# Reading the interface of a HypC minibinder

The starting design is a 92-residue helical minibinder set against HypC, a bacterial hydrogenase expression/formation protein. All structures and binding outcomes here are computed predictions, and none is a measurement.

Target sequence: MCLAVPGKIIKINKDIATVDFGGVETKVGLHLVDSPKVGDWVISHAGMAIHKMTECEARKVFRAFEGKV

Starting design: SPPEAFLALLRSFAEESSPELRALFREQERIAARVIEDPSAVSEGVYREAEEIMDRIERQAAEEGGPLMLFMARALRDVMRRVFRFLFRRRQ

Backbone model:
């Protein structure tokens, strides 16, 4: 089970978001999250967003990743 | 569609997991496949089965990968719940 780093939604077209993962833009499906908006942060797997969070929450996750490396 | 996306997600997690977690993801995959094949099979009993499997996934994830893997397992449970909410509404 892979751990994922949060990415920020920068564009939405129907059920597909363009998400910025630390400078790398990737297309991500939105079928599994509610009410996605540009500016939301998401964790993805297999090309799909699985969890949506605020920027504040994403910063906490980033800090947890830094502490676990 | 949400159920098909969930099934694909479960398959991907299974491929990347330990044998113990993989077996649990395969169990959840079978439930997801069943409700995709026959949407009328969606029931409180089937939902309870899915929740019980998620309980086992969360426990195994915490044991193998601690707080971060547990976080991912809980995110997956939220996905499962959203998919079942979608399925129950479509039965109407």
């Amino acid at each position: 089970m892979c751990l994922a780093v949060p990415g920020k939604i920068i564009k939405i077209n129907k059920d597909i978001a363009t998400v910025d993962f630390g400078g790398v833009e990737t297309k991500v499906g939105l079928h599994l999250v509610d009410s996605p908006k540009v500016g939301d942060w998401v964790i993805s797997h297999a090309g799909m967003a699985i969890h949506k969070m605020t920027e504040c929450e994403a910063r906490k996750v980033f800090r947890a990743f830094e502490g676990k490396v | 569609s949400p159920p098909e996306a969930f099934l694909a997600l479960l398959r991907s997690f299974a491929e990347e997991s330990s044998p113990e977690l993989r077996a649990l993801f395969r169990e959840q995959e079978r439930i997801a496949a069943r409700v995709i094949e026959d949407p009328s099979a969606v029931s409180e009993g089937v939902y309870r089965e899915a929740e019980e499997i998620m309980d086992r996934i969360e426990r195994q994830a915490a044991e193998e990968g601690g707080p971060l893997m547990l976080f991912m397992a809980r995110a997956l449970r939220d996905v499962m719940r959203r998919v079942f909410r979608f399925l129950f509404r479509r039965r109407q």

The binder presents mainly helices 1 and 4. On helix 1, Leu9 rests against target His45, Met48 and Ile50, and Ser12 hydrogen-bonds to target His45. Helix 4 runs from Leu68, beside target Leu3 and Phe65, to Arg82, which hydrogen-bonds to the backbone of target Leu32 and Ile50.

Each mutant is made from the incumbent, the best design so far, and compared with it. Substitutions and residues belong to the binder unless marked as the target's.

## Mutant 1

Problem: What does S12Q+R82N do on helices 1 and 4?

Solution: It comes out behind in the prediction. With no reliable placement, its contacts are unknown. Asparagine may be too short for Arg82's backbone bonds, and glutamine may overshoot target His45.

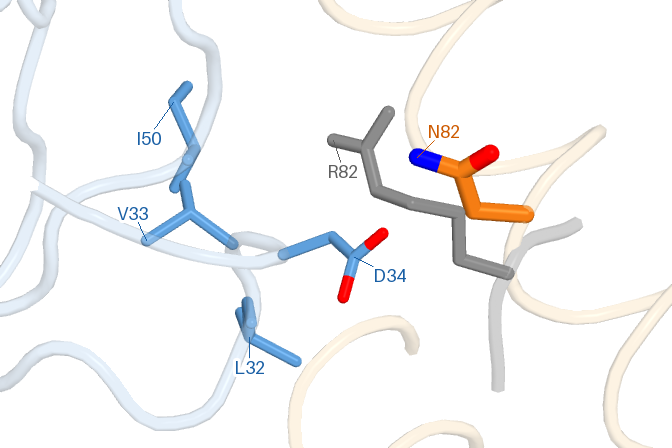
R82N near target Leu32, Asp34 and Ile50, with the old side chain gray, the new one orange and target residues blue. Each close-up shows one of several predicted models, with close polar atoms joined by dashes; only those that persist from model to model count as bonds in the text.

## Mutant 2

Problem: How does L68E+A75L fare on helix 4?

Solution: The prediction puts it ahead, making it the incumbent. Ala75 touched only target His51, while leucine also reaches target Ile43 and Ile50, plausibly filling a hydrophobic gap. Glu68 still lies against target Leu3 and Phe65. Glu16 trades its backbone bond with target Met1 for a hydrogen bond to target His45. Neither substitution can be credited alone.

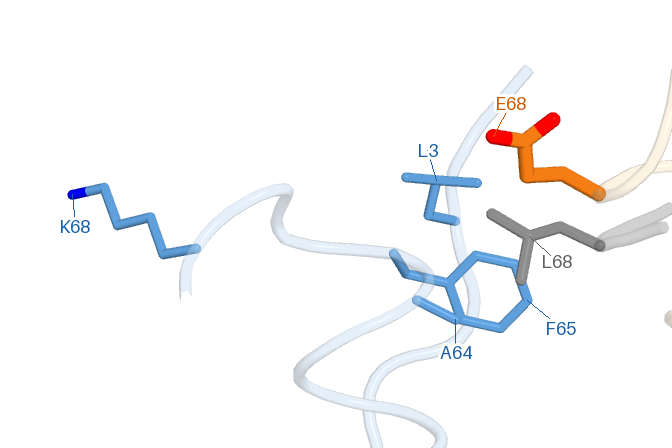
L68E among target Leu3, Phe65 and Lys68.

## Mutant 3

Problem: What follows from L9F+F13M on helix 1?

Solution: This mutant falls behind in the prediction. Phe9 meets target His45 and Ile50 as leucine did, but Met13 only grazes that histidine, and Glu16's bond to it disappears. Phe13's ring may support this patch better than flexible methionine.

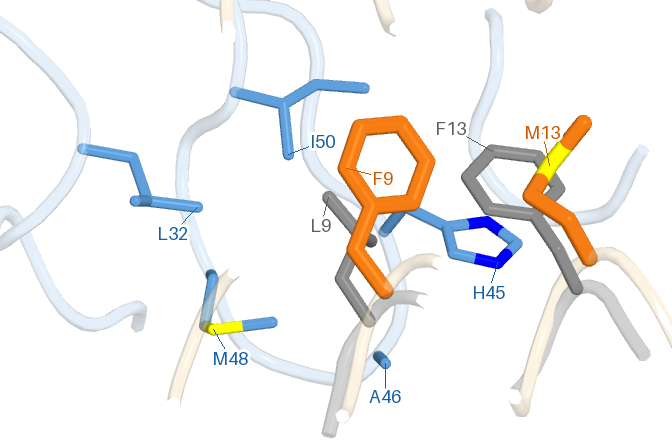
L9F and F13M near target His45, Met48 and Ile50.

## Mutant 4

Problem: How does E68L+L75Y compare?

Solution: It lands far behind in the prediction, and its placement is uncertain. The starting design accommodated Leu68, so suspicion falls on tyrosine, which may be too bulky for the space beside target Ile43, Ile50 and His51.

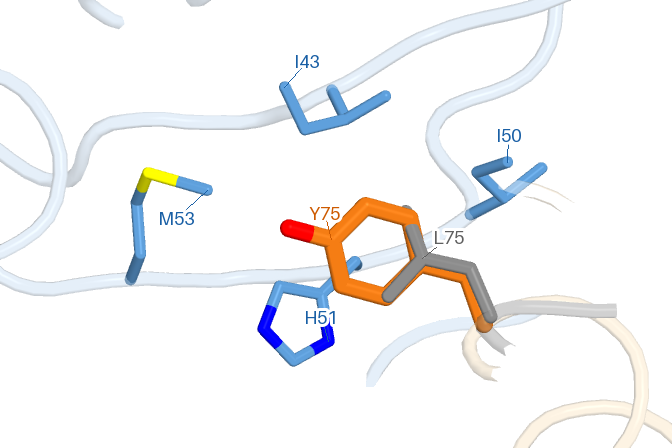
L75Y beside target Ile43, Ile50 and His51.

## Mutant 5

Problem: What about S1T+S12K, at the N-terminus and on helix 1?

Solution: Predicted binding drops far behind, leaving no dependable model of the complex. Ser1 only brushed target His31, so replacing Ser12 seems the likelier cause. Lysine, like glutamine, may be too long to reproduce serine's bond to target His45.

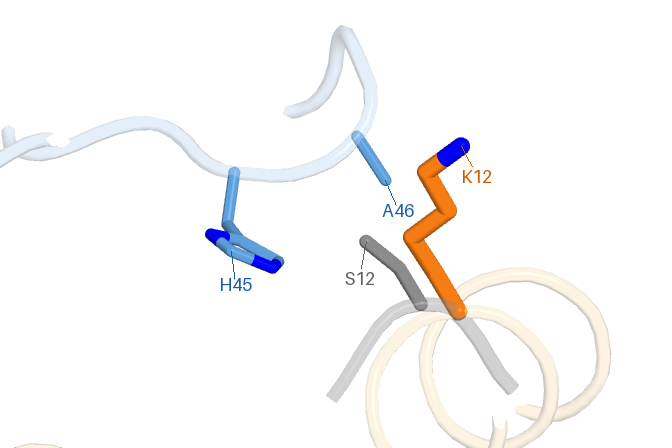
S12K near target His45 and Ala46.

## Mutant 6

Problem: Where does E68I+M72H+R82Y leave the design?

Solution: It comes out behind in the prediction. Ile68 and Phe71 both lose touch with target Phe65. His72 bonds to the backbone of target Cys2, where methionine lay against target Ala4. Tyr82 covers target Leu32, Val33 and Asp34 but lacks arginine's backbone bonds, which surface contact may not replace.

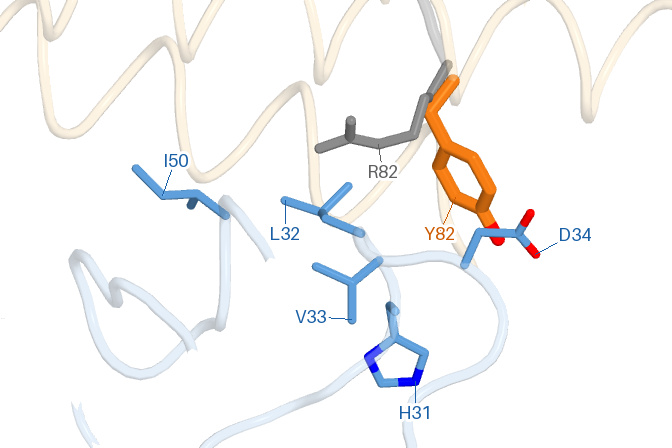
R82Y near target Leu32, Val33, Asp34 and Ile50.

## Mutant 7

Problem: What is the effect of V79A+F86R, late in helix 4?

Solution: The pair moves ahead in the prediction and becomes the incumbent. Phe86 had no lasting target contact, whereas arginine bonds to the backbone of target His31 and Val33 and forms a salt bridge with target Asp34. That pairing with an acidic loop plausibly outweighs Ala79 giving up most of valine's contact with target Leu32 and Ile50.

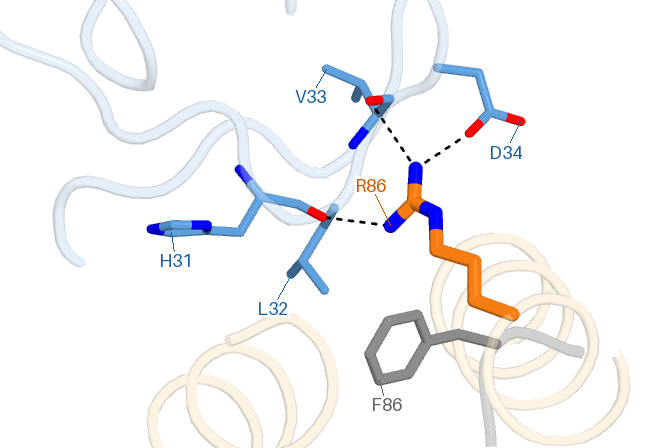
F86R beside target His31, Val33 and Asp34.

## Mutant 8

Problem: How does the charged pair F13R+A73D perform?

Solution: The prediction places it far behind. Arg13 merely skims target Met1 and His45, where phenylalanine sat firmly, and Met72 loses target Ile43. Position 73 stays clear of the target, though aspartate could destabilize its helix.

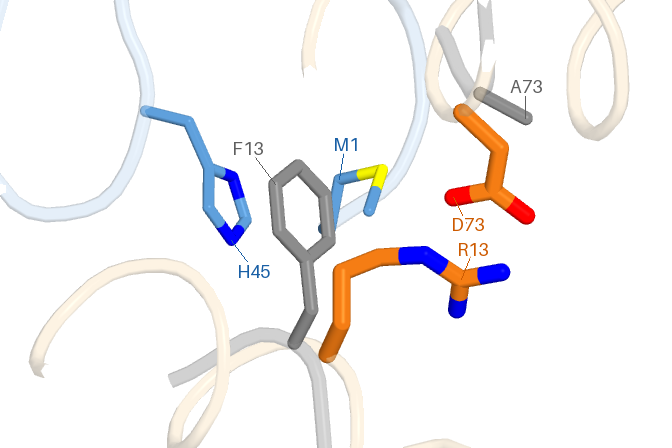
F13R and A73D, with target Met1 and His45.

## Mutant 9

Problem: What does A23P+A41L do in helix 2 and a loop?

Solution: It comes out about level in the prediction, so the incumbent stays. Neither position holds a target contact before or after. Target Ile50 gains contact with Phe13 and loses it with Leu75.

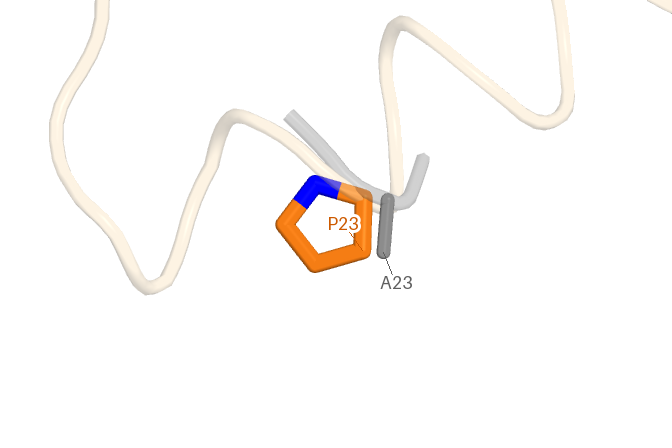
A23P, with no target residue close enough to draw.

## Mutant 10

Problem: How does the aromatic pair E68Y+M72F fare?

Solution: It trails the incumbent in the prediction. Phe72 keeps methionine's contacts with target Ala4, Ile43 and Ile50. Tyr68 retains target Phe65 but loses target Leu3 and the hydrogen bond that Glu68 makes, in the incumbent, to target Ala4's backbone. Those losses may explain the setback.

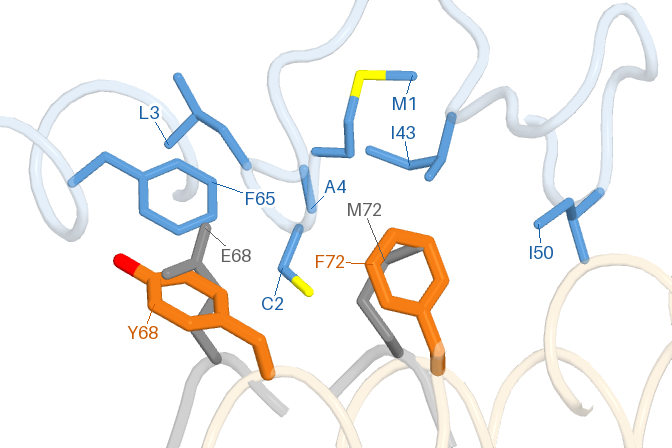
M72F and E68Y near target Leu3, Ala4, Ile43 and Phe65.

## Mutant 11

Problem: What happens with F25Q+L75I+R86V?

Solution: The mutant ends far behind in the prediction and cannot be positioned with confidence. Valine cannot supply Arg86's polar bonds, isoleucine's branching may fit poorly against target Ile43, and losing Phe25, now clear of the target, could loosen the binder's fold.

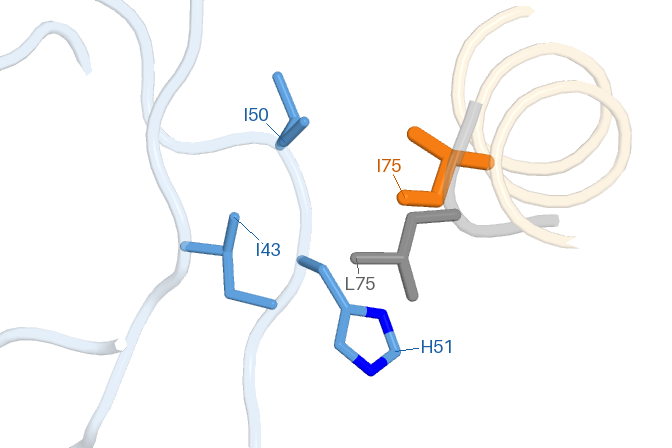
L75I near target Ile43, Ile50 and His51.

## Mutant 12

Problem: How do the chemically similar replacements L9F+R82K compare?

Solution: They come out far behind in the prediction, with no trustworthy pose. Phe9 still allowed a placement in mutant 3, which casts suspicion on Lys82. Lysine keeps the charge but lacks the broad guanidinium group that bonds to the backbone of target Leu32 and Ile50.

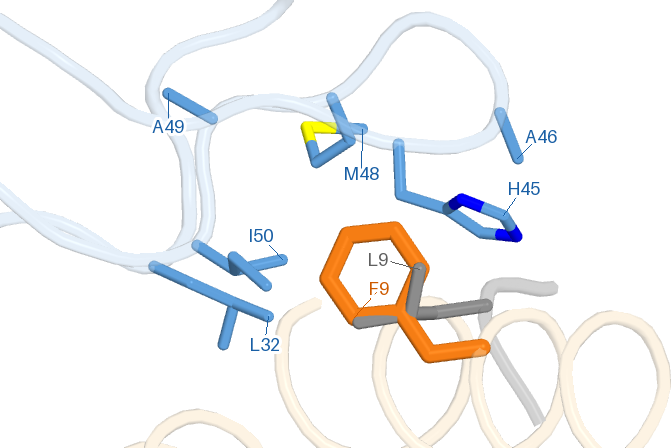
L9F near target Leu32, His45, Met48 and Ile50.

## Mutant 13

Problem: What does A5F+L9W+R85H yield?

Solution: The predicted result is far behind, and the binding geometry is unresolved. Ala5 and Leu9 already sit against the target, so large rings could crowd target Leu32, Met48 and Ile50. Arg85 had only a faint contact with target Asp34 to lose.

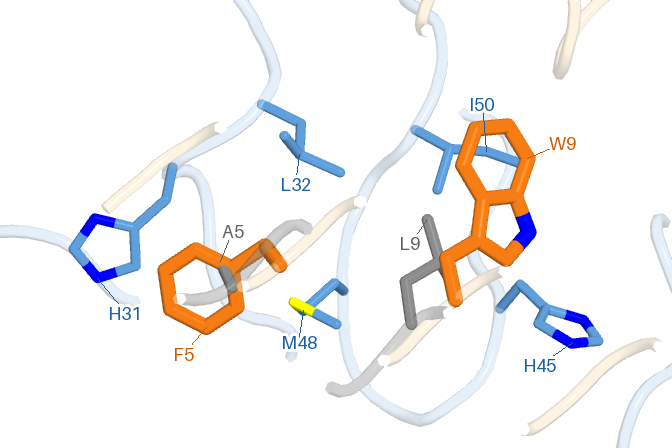
A5F and L9W near target Leu32, Met48 and Ile50.

## Mutant 14

Problem: Where does E16A+R82H stand?

Solution: It stands far behind in the prediction. Ala16 cannot make glutamate's bond to target His45. His82 bonds to target His31's backbone in place of arginine's partners, target Leu32 and Ile50. Glu68, Phe71 and Met72 also shed contacts, suggesting that helix 4 sits less well.

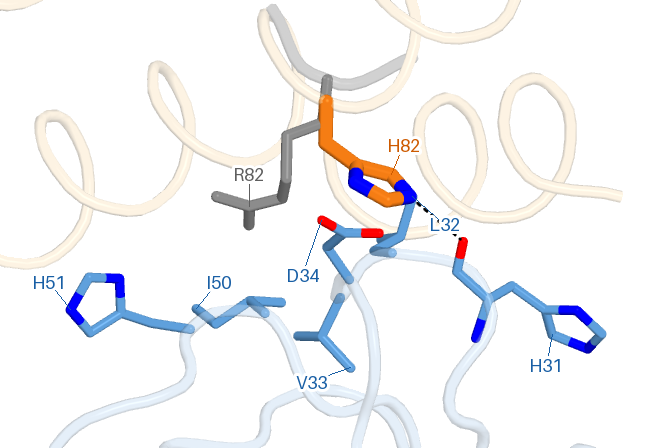
R82H near target His31, Leu32, Asp34 and Ile50.

## Mutant 15

Problem: How does helix 4 respond to F71Q+A73L+R86F?

Solution: The design slips behind in the prediction. Gln71 gives up the ring's hydrophobic contacts with target Ala4, Ile43 and Phe65, and Phe86 forfeits arginine's bonds to the target loop around Asp34. Either loss could matter, while position 73 stays off the target.

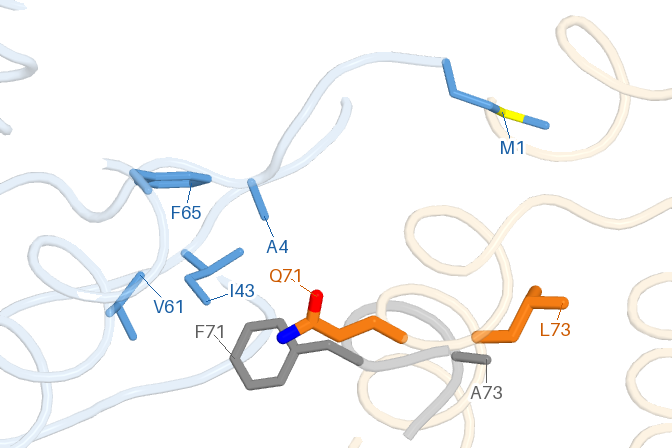
F71Q and A73L, with target Ala4, Ile43 and Phe65.

## Mutant 16

Problem: What comes of P67M+E68F+R86V?

Solution: The incumbent stays ahead in the prediction. Phe68 touches target Ala4 but loses glutamate's backbone bond and its contacts with target Leu3 and Phe65. Neither Met67 nor Val86 engages the target. Losing polar bonds at both ends of helix 4 probably contributes.

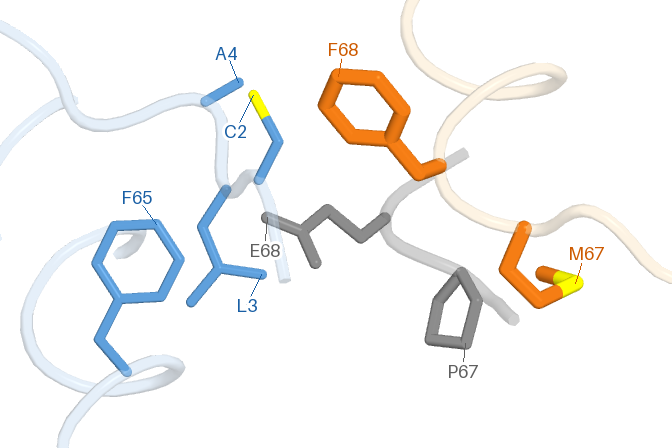
E68F and P67M near target Leu3, Ala4 and Phe65.

## Mutant 17

Problem: How does V42A+E68L+R86K perform?

Solution: It finishes behind in the prediction. Lys86 keeps the salt bridge to target Asp34 but drops arginine's backbone bonds, and Leu68 retains only target Leu3. Position 42 is away from the interface. Preserving the charge at 86 appears insufficient in this combination.

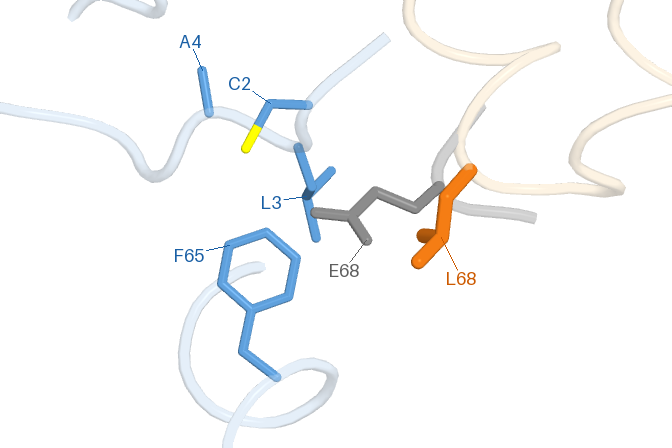
E68L near target Leu3, Ala4 and Phe65.

## Mutant 18

Problem: What is the effect of A8R+S18D+E68R?

Solution: This mutant comes out ahead in the prediction and becomes the incumbent. Arg68 lies along target Leu3 and Phe65 and bonds to both their backbones, replacing glutamate's bond to target Ala4. Arg8 only brushes target Ala46 and Met48, and Asp18 stays clear. Arg68 is thus the likeliest contributor, though it is not tested alone.

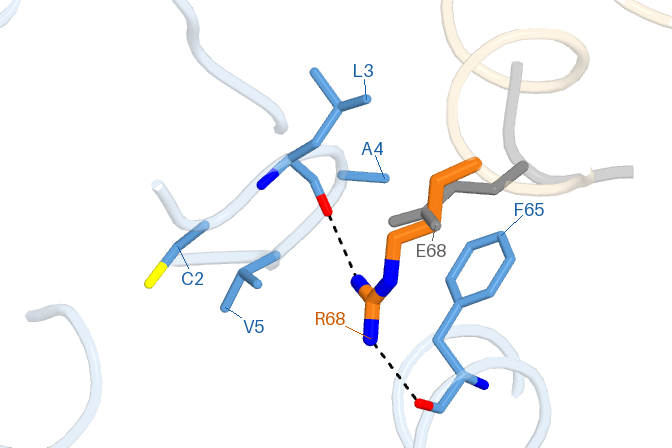
E68R near target Leu3, Ala4 and Phe65.

## Mutant 19

Problem: How does A5V+M69K compare?

Solution: The prediction leaves it behind. Val5 keeps alanine's contacts with target His31, Leu32 and Met48, but Leu9 loses target Leu32. Lys69 meets target Met1 where methionine met target Leu3, and Arg68's bond to that leucine's backbone disappears. Met69 may help hold this target segment in place.

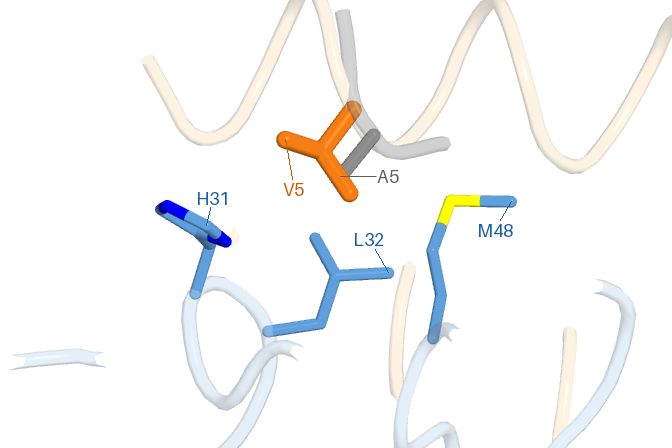
A5V beside target His31, Leu32 and Met48.

## The resulting design

Mutant 18 is the overall best, far ahead of the start in the prediction and with a confidently modelled interface. It carries A8R+S18D+L68R+A75L+V79A+F86R.

Final sequence: SPPEAFLRLLRSFAEESDPELRALFREQERIAARVIEDPSAVSEGVYREAEEIMDRIERQAAEEGGPRMLFMARLLRDAMRRVFRRLFRRRQ

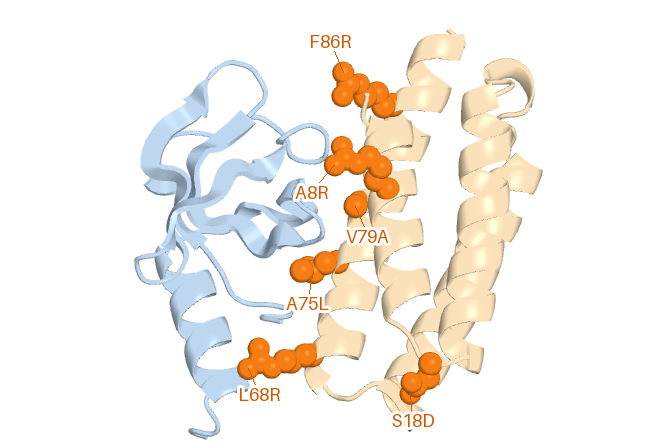
The whole final complex, with the target pale blue, the binder pale orange and side chains that differ from the start as orange spheres.

## What HypC wants from a binder

Because every mutant combines substitutions, these preferences are inferences.

On helix 1, the predictions favor small Ala5 and aliphatic Leu9 against target Leu32 and Met48. Around target His45, they favor short, polar Ser12, aromatic Phe13 and the hydrogen-bonding Glu16.

On helix 4, they favor hydrophobic Met69, Phe71, Met72 and Leu75 across target Leu3, Ala4, Ile43, His51 and Phe65. Flanking this patch, Arg68 and Arg82 reach and hydrogen-bond to the target's backbone. Arg86 is also favored over its replacements, although its bonds to the target loop around Asp34 are not among the final model's steady contacts.

The predictions argue against bulky rings at 5, 9 and 75, long side chains at 12, purely hydrophobic or aromatic residues at 68, and giving up the rings at 13 or 71. Every mutant that replaces Arg82 or Arg86 falls behind, even with lysine, suggesting that hydrogen-bond geometry matters as well as charge.